# Side-chain swaps in an antibody Fv against TusB

The target is protein TusB from Endozoicomonadaceae bacterium Pac_P3-11-1.

Target sequence: MNTLHIVNKPGSPLALCQRAILPDDGILFIEDGVYCIKENLDDMKNLTQEQSIYCLKTDCQARGIVTIHPHISVIDYDIFVTLSCQYDQVISWF

Starting Fv, with heavy (HC) and light (LC) chains each numbered sequentially: VH: QVQLQESGPGLVAPSQSLSITCTVSGFSLIVYGMNWVRQPPGKGLEWLGMIQVEGDTTYNSALKSRLSISKDNSKSQVFLKMNSLHTDDTARYYCARPASFGIKYWGQGTTVTVSS VL: DIVLTQSPASLSASVGETVTITCRASGNVDDGLAWYQQKQGKSPQLLVYYVDDLQDGVPSRFSGSGSGTQYSLKINSLQPDDFGSYYCQHSYWLTTFGGGTKLEIK

In silico complex, binder last:
């Protein structure tokens, strides 16, 4: 069973997500959560090797985040919908 | 089980184009992107580029004008094309899937020799 | 683009010795630094990611360290299976590899 975790801001939402996230899960950063991929590198260390990491393109553009680690997938909303169908469940950490 | 397998032409003449196919199993290209890396004989690793899940590509700046990466999600295949080959393009070519800010899963690689 | 300079380019050592391989970056890599082992005729294998996190199944005698522009891979108590080539990689921005360090049995 694979879960897509959605994180919308740094801090508690990310920390709680990291405690629950399993191998073969995905994590998608939206809204202020996109700051996690640029400004909170230590928070990213708790992710395992098996997890896919995504961020929402419009939220990155709105916040001026243009330089993103190549292993993080910058996706649009229609790919987000497709991903939600590929995972068994979706959990939001807001 | 995650598996990656490269298939290429073996021998190609200079000035021609190189096409390599990476076939994957044990995961979906809808969920994961893919990297291409090459290694000339007796030399180090050189990152070539990557394709993201939505199809966006990023390339090594020195090679960008000659490279094209594409994929077919339904066939579980990623494609590398390199134009205007030189003998210096002789190398072992790998496809590789990233994990946790590293590249964990590598194919066995396929050797391409560029020679007359 | 960031350039990664590894030293030494080659190194001879005996089983049981401790060795250190260094990787210097031309700019800050923001701890997006990985290490790979490649045995002759084989594909590279990830050893360390994010400077000092060991990939699952990697022996604890391997350790990474560093920050900013200076990074190291240390291998304690070398085993016969540790000989081969080692590469650092800047994995945070564009994926760039260091030139490699060949570790040979003395």
């Amino acid at each position: 069973m694979n879960t897509l975790h959605i994180v919308n801001k740094p801090g508690s939402p990310l920390a709680l997500c990291q405690r629950a996230i399993l191998p073969d899960d995905g994590i998608l950063f939206i809204e202020d959560g996109v700051y996690c991929i640029k400004e909170n590198l230590d928070d990213m260390k708790n992710l395992t090797q098996e997890q896919s990491i995504y961020c929402l393109k419009t939220d990155c553009q709105a916040r001026g985040i243009v330089t993103i680690h190549p292993h993080i997938s910058v996706i649009d909303y229609d790919i987000f919908v497709t991903l939600s169908c590929q995972y068994d469940q979706v959990i939001s950490w807001f | 089980q995650v598996q990656l397998q490269e298939s290429g032409p073996g021998l190609v003449a200079p000035s021609q184009s190189l096409s390599i196919t990476c076939t994957v199993s044990g995961f979906s290209l809808i969920v994961y992107g893919m990297n291409w890396v090459r290694q000339p004989p007796g030399k180090g690793l050189e990152w070539l580029g990557m394709i993201q899940v939505e199809g966006d590509t990023t390339y090594n700046s020195a090679l960008k004008s000659r490279l094209s990466i594409s994929k077919d999600n339904s066939k579980s295949q990623v494609f590398l094309k390199m134009n205007s080959l030189h003998t210096d393009d002789t190398a072992r070519y790998y496809c590789a899937r990233p994990a946790s800010f590293g590249i964990k899963y590598w194919g066995q690689g396929t050797t391409v020799t560029v020679s007359s | 683009d960031i350039v990664l300079t590894q030293s030494p380019a080659s190194l001879s050592a005996s089983v049981g010795e401790t060795v250190t391989i260094t990787c210097r970056a031309s700019g800050n890599v923001d701890d997006g630094l990985a290490w790979y082992q490649q045995k002759q005729g084989k594909s590279p294998q990830l050893l360390v990611y994010y400077v000092d996190d060991l990939q699952d199944g990697v022996p604890s005698r391997f350790s990474g360290s560093g920050s900013g522009t200076q990074y190291s891979l240390k291998i304690n108590s070398l085993q016969p299976d540790d000989f081969g080539s080692y590469y650092c990689q800047h994995s945070y921005w564009l994926t760039t590899f260091g030139g490699g360090t060949k570790l040979e049995i003395k």

All structures and binding effects here are computed predictions, not experimental measurements.

## HC R97Q with LC Y49T, S91R and L94W

HC R97 formed a salt bridge with target E50, and LC Y49 hydrogen-bonded to target Q49. LC S91 grazed target H69, P70 and H71, and LC L94 grazed P70. The predicted effect on binding was strongly unfavorable. The mutant could not be placed reliably, so lost polar contacts and crowding near target P70 were only possible explanations.

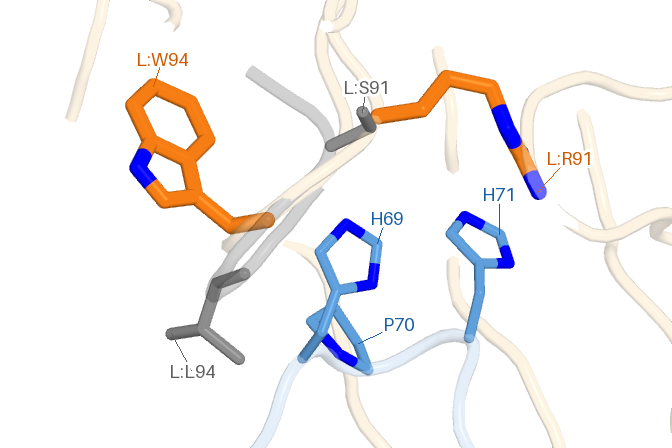
LC S91R and L94W beside target H69, P70 and H71, with old side chains gray, new ones orange and target residues blue. Here and below, any dashes link polar atoms that lie close in one sampled model; the text counts only contacts that most of the models share.

## HC S28D and N35H with LC D53G and S91A

HC S28 brushed target Q86, LC D53 brushed target K45, and LC S91 skimmed the target's H69–H71 loop. HC N35 had no lasting contact. This variant was predicted to bind worse. Again there was no trustworthy pose to explain why, and the starting design remained the reference.

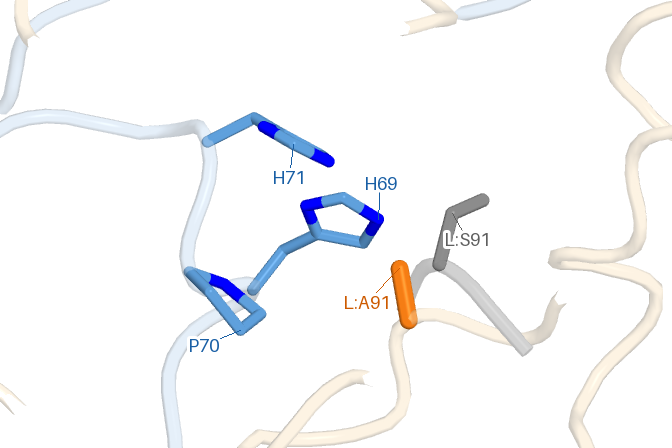
LC S91A, overlaid on the earlier design's pose, with target H69, P70 and H71.

## HC S28P, V31Q, P98Q and A99L

HC S28 grazed target Q86, while HC V31 lay against target Y87 and made backbone hydrogen bonds to target S52 and Y54. HC A99 touched target Q49, and HC P98 had no regular partner. Together, the swaps favored binding in the model and gave a new reference.

HC Q31 kept the backbone bonds and Y87 contact, adding a hydrogen bond to target N2 and contact with target L83. HC P28 settled against target Q86, HC L99 met target E50, and HC Q98 brushed target H71. Broader coverage may have outweighed the hydrogen bonds lost at target Q49 and E50, though no swap was tested alone.

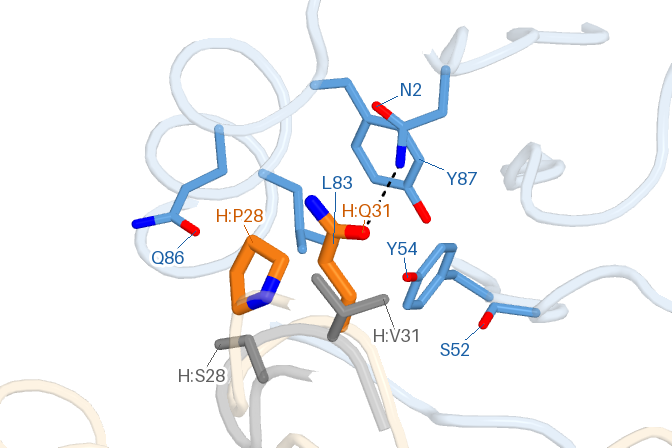
HC V31Q and S28P with target N2, S52, Y54, L83, Q86 and Y87.

## LC T95F

LC T95 made no consistent contact with the target. The swap had essentially no predicted effect and was not kept. The new ring rested on target P70, but LC D53 lost contact with target K45, perhaps cancelling any gain.

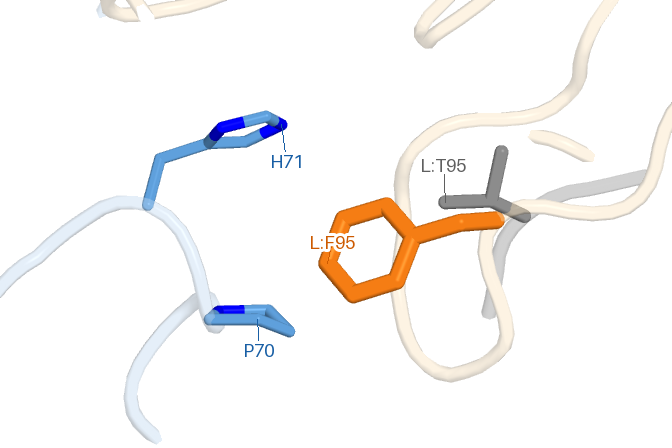
LC T95F near target P70 and H71.

## HC G33I

HC G33, in the first heavy-chain binding loop, had no stable contact. The isoleucine variant was predicted to bind better and became the reference. HC I33 lay against target H71, probably filling space that glycine left empty. Target E50 also traded a salt bridge with HC K104 for a hydrogen bond with LC Y49.

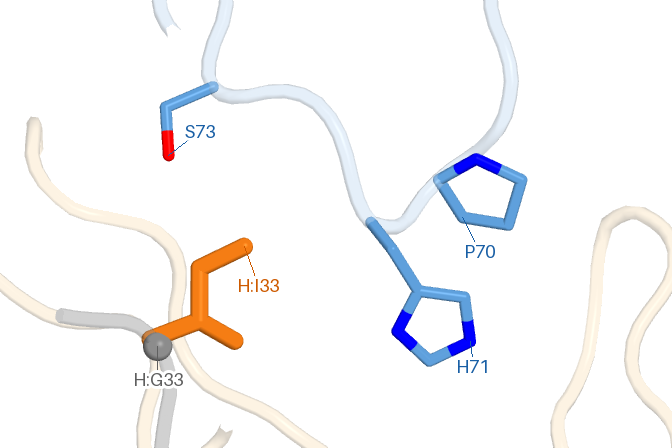
HC G33I with target P70, H71 and S73.

## HC Q52R

HC Q52 hydrogen-bonded to the backbone of target P70. Arginine here favored modelled binding and was carried forward. It only skimmed target P70, I72 and S73, so its own contacts did not explain the gain. The benefit may have been indirect, as HC M50, E54 and F101 picked up target P70, V74 and I53, respectively.

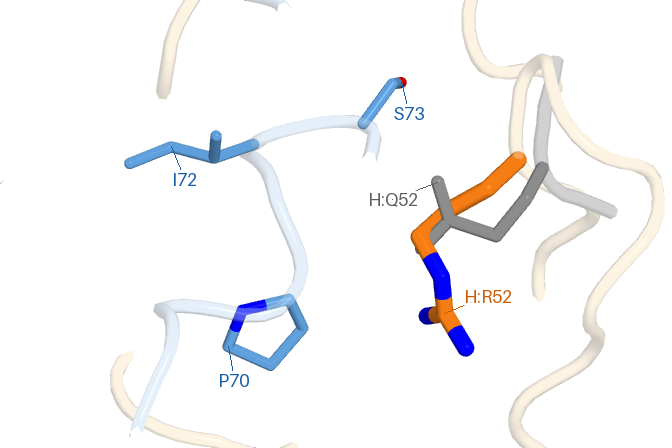
HC Q52R beside target P70, I72 and S73.

## HC G102Q

HC G102 had no persistent contact with the target. The predicted effect was negligible, so the reference stood. Glutamine found no steady partner either, and contacts elsewhere were both gained and lost.

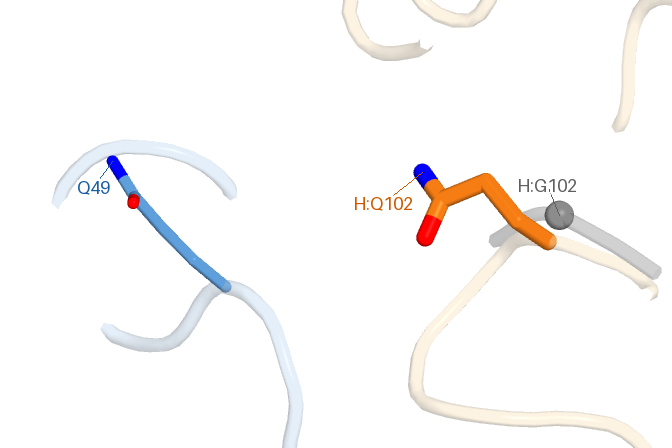
HC G102Q near target Q49.

## LC L94G

LC L94 was not engaging the target in this reference. The glycine variant was expected to bind about equally and was set aside. Glycine also made no lasting contact, suggesting that the leucine had contributed little.

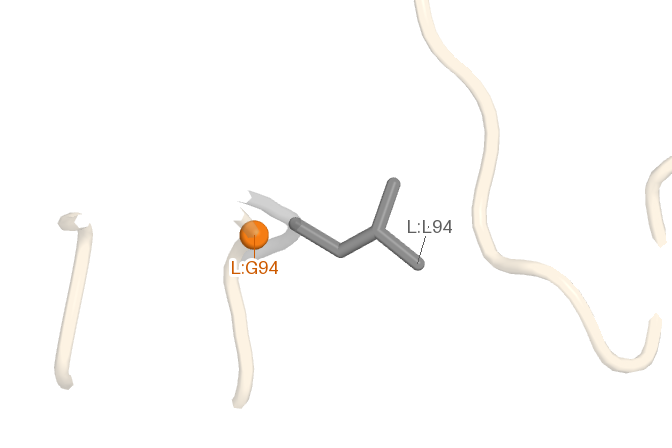
LC L94G, with no target residue close enough to draw.

## HC I30N with LC D30Y, Y49W and Y92H

HC I30 rested on target T82, and LC D30 on target N40 and L41. LC D30, Y49 and Y92 hydrogen-bonded to target L41, E50 and H69, respectively. The combination strongly disfavored predicted binding and was dropped.

All three bonds disappeared, as did the salt bridge between LC D53 and target K45. New bonds, including HC N30 to target Q86 and LC Y30 to the target D42 backbone, apparently did not compensate. No single swap could be blamed.

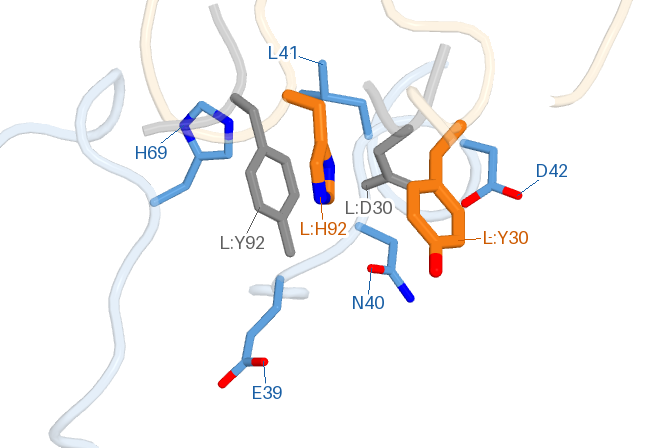
LC D30Y and Y92H with target E39, N40, L41, D42 and H69.

## LC G32L

LC G32 made only glancing contact with target L41. The computed effect of leucine was favorable, making this mutant the reference. LC L32 pressed against target H69, and LC W93 gained target L41. Added nonpolar contact plausibly outweighed LC D30 losing its hydrogen bond and approaching the similarly charged target D42.

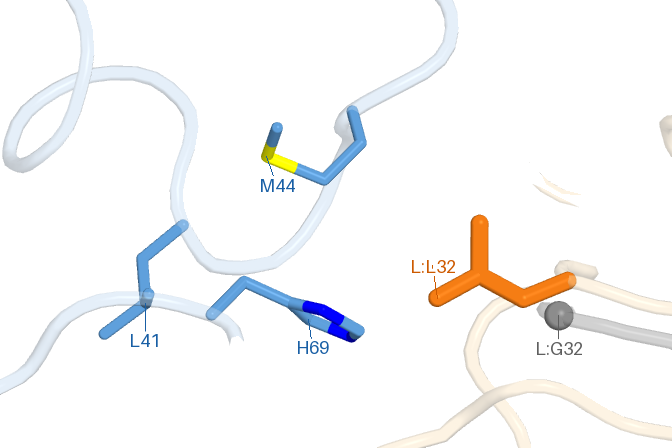
LC G32L with target L41, M44 and H69.

## LC D53N

LC D53 formed a salt bridge with target K45. The asparagine variant was predicted to bind worse and was rejected. LC N53 merely brushed target K45 and N46. Since asparagine is about the same size as aspartate, the missing negative charge was the likely cause.

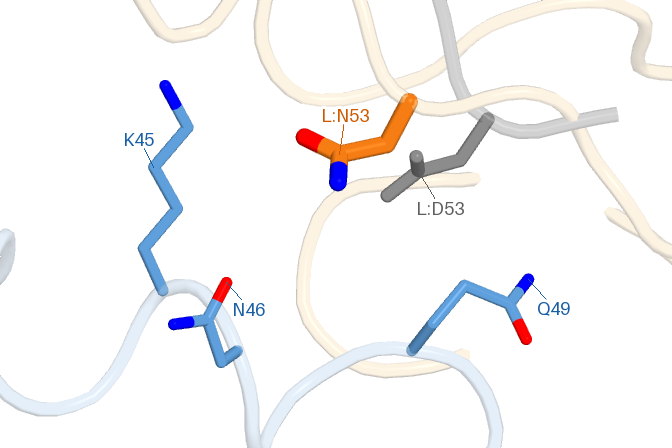
LC D53N beside target K45, N46 and Q49.

## LC W93G

LC W93 covered target L41 and T67–P70, and made a backbone hydrogen bond to H69. Glycine here strongly disfavored binding in the model and was not kept. It only grazed target H69–H71, and the backbone bond vanished. The broad indole ring had probably anchored this part of the interface.

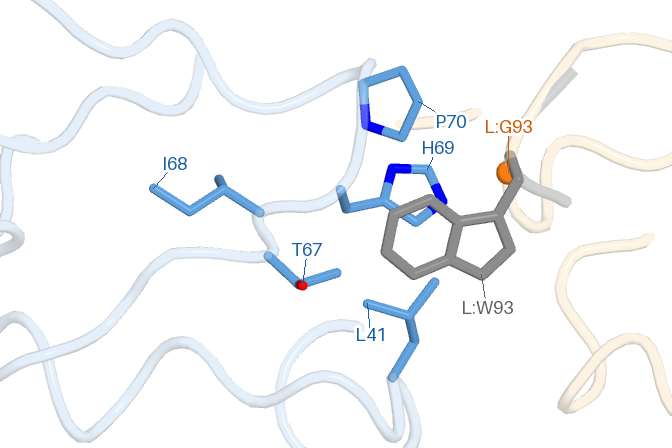
LC W93G with target L41, T67, I68, H69 and P70.

## HC Y32F and F101S with LC Y50R and W93Y

HC Y32 hydrogen-bonded to target D24, and HC F101 contacted target M44, H69 and H71. LC Y50 touched target K45, T48 and Q49, while LC W93 covered target L41 and T67–P70. The predicted effect was strongly unfavorable, leaving the reference unchanged.

HC F32 lacked the hydroxyl for the D24 bond, and HC S101 and LC Y93 kept only faint contacts. LC R50 hydrogen-bonded to target T48 and the K45 backbone, but brought positive charge beside a lysine. Lost aromatic contact likely mattered, though the swaps could not be separated.

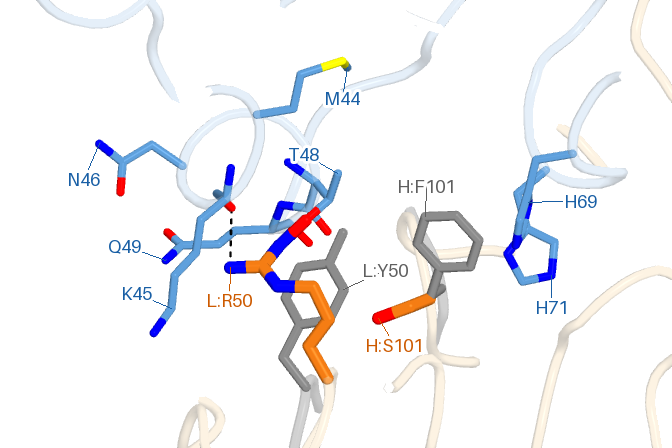
LC Y50R and HC F101S with target M44, K45, T48, Q49, H69 and H71.

## LC T95F on the updated reference

LC T95 now lightly touched target H71. This time the phenylalanine variant was predicted to bind worse, and it was discarded. The ring lay against target H71, but HC Q31 lost its bond to target N2, and HC V53 and E54 lost contacts with target S73. Accommodating the ring may have shifted the heavy chain.

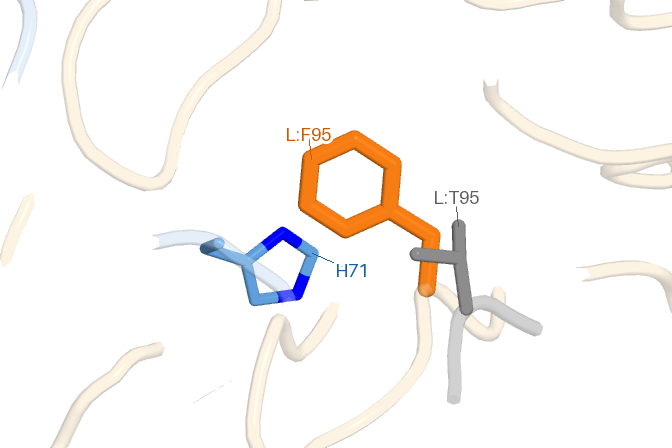
LC T95F beside target H71.

## HC G102Q and K104T with LC L94G and T95F

HC K104 grazed target E50 and LC T95 grazed target H71, while HC G102 and LC L94 had no regular partners. As a set, these swaps favored predicted binding and were kept.

HC Q102 hydrogen-bonded to the target Q49 backbone. LC G94 made a backbone bond to target H71, LC F95 lay against that histidine, and HC T104 had no steady contact. Three of these swaps had been neutral or harmful alone, so glycine may have let the loop accommodate the neighboring ring. HC K104T was never isolated and could also have contributed.

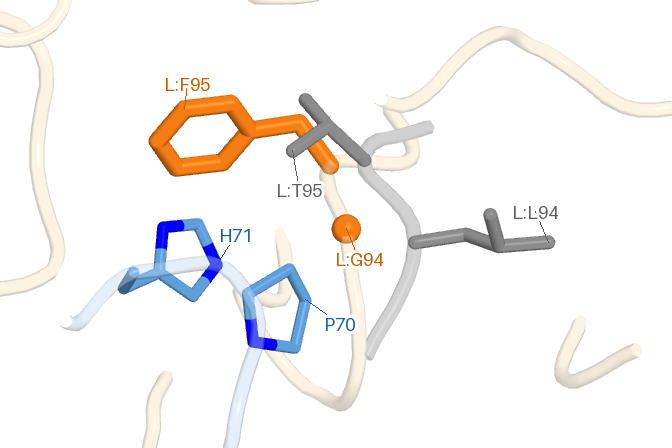
LC L94G and T95F with target P70 and H71.

## What the predictions favor against TusB

That last mutant was the best overall, with a confidently modelled interface and far better predicted binding than the start. It carried HC S28P, V31Q, G33I, Q52R, P98Q, A99L, G102Q and K104T, plus LC G32L, L94G and T95F.

Final sequence: VH: QVQLQESGPGLVAPSQSLSITCTVSGFPLIQYIMNWVRQPPGKGLEWLGMIRVEGDTTYNSALKSRLSISKDNSKSQVFLKMNSLHTDDTARYYCARQLSFQITYWGQGTTVTVSS VL: DIVLTQSPASLSASVGETVTITCRASGNVDDLLAWYQQKQGKSPQLLVYYVDDLQDGVPSRFSGSGSGTQYSLKINSLQPDDFGSYYCQHSYWGFTFGGGTKLEIK

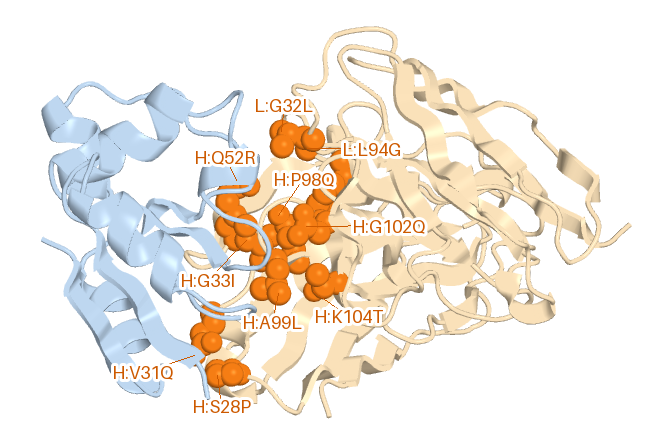
The final complex, with the target pale blue, the binder pale orange and side chains that differ from the start as orange spheres.

The predictions favor nonpolar bulk around the target's T67–H71 loop: tryptophan at LC 93, isoleucine at HC 33 and leucine at LC 32. HC F101 also lay there, although it was never tested alone. HC 52 favored arginine over glutamine, for unclear reasons.

Target K45 favored negative charge at LC 53, with LC D52 supplying a second salt bridge. Other polar contacts had less direct support: HC Q31 with target N2, S52 and Y54, HC Y32 and R97 with target D24, and HC S100, HC Q102, LC Y49 and LC Y50 along target T48–Q51.

The models argue against shrinking LC W93, neutralizing LC D53 or replacing several interface aromatics at once. They also discourage adding LC F95 on its own, since it appeared in an improved design only alongside LC G94, HC Q102 and HC T104.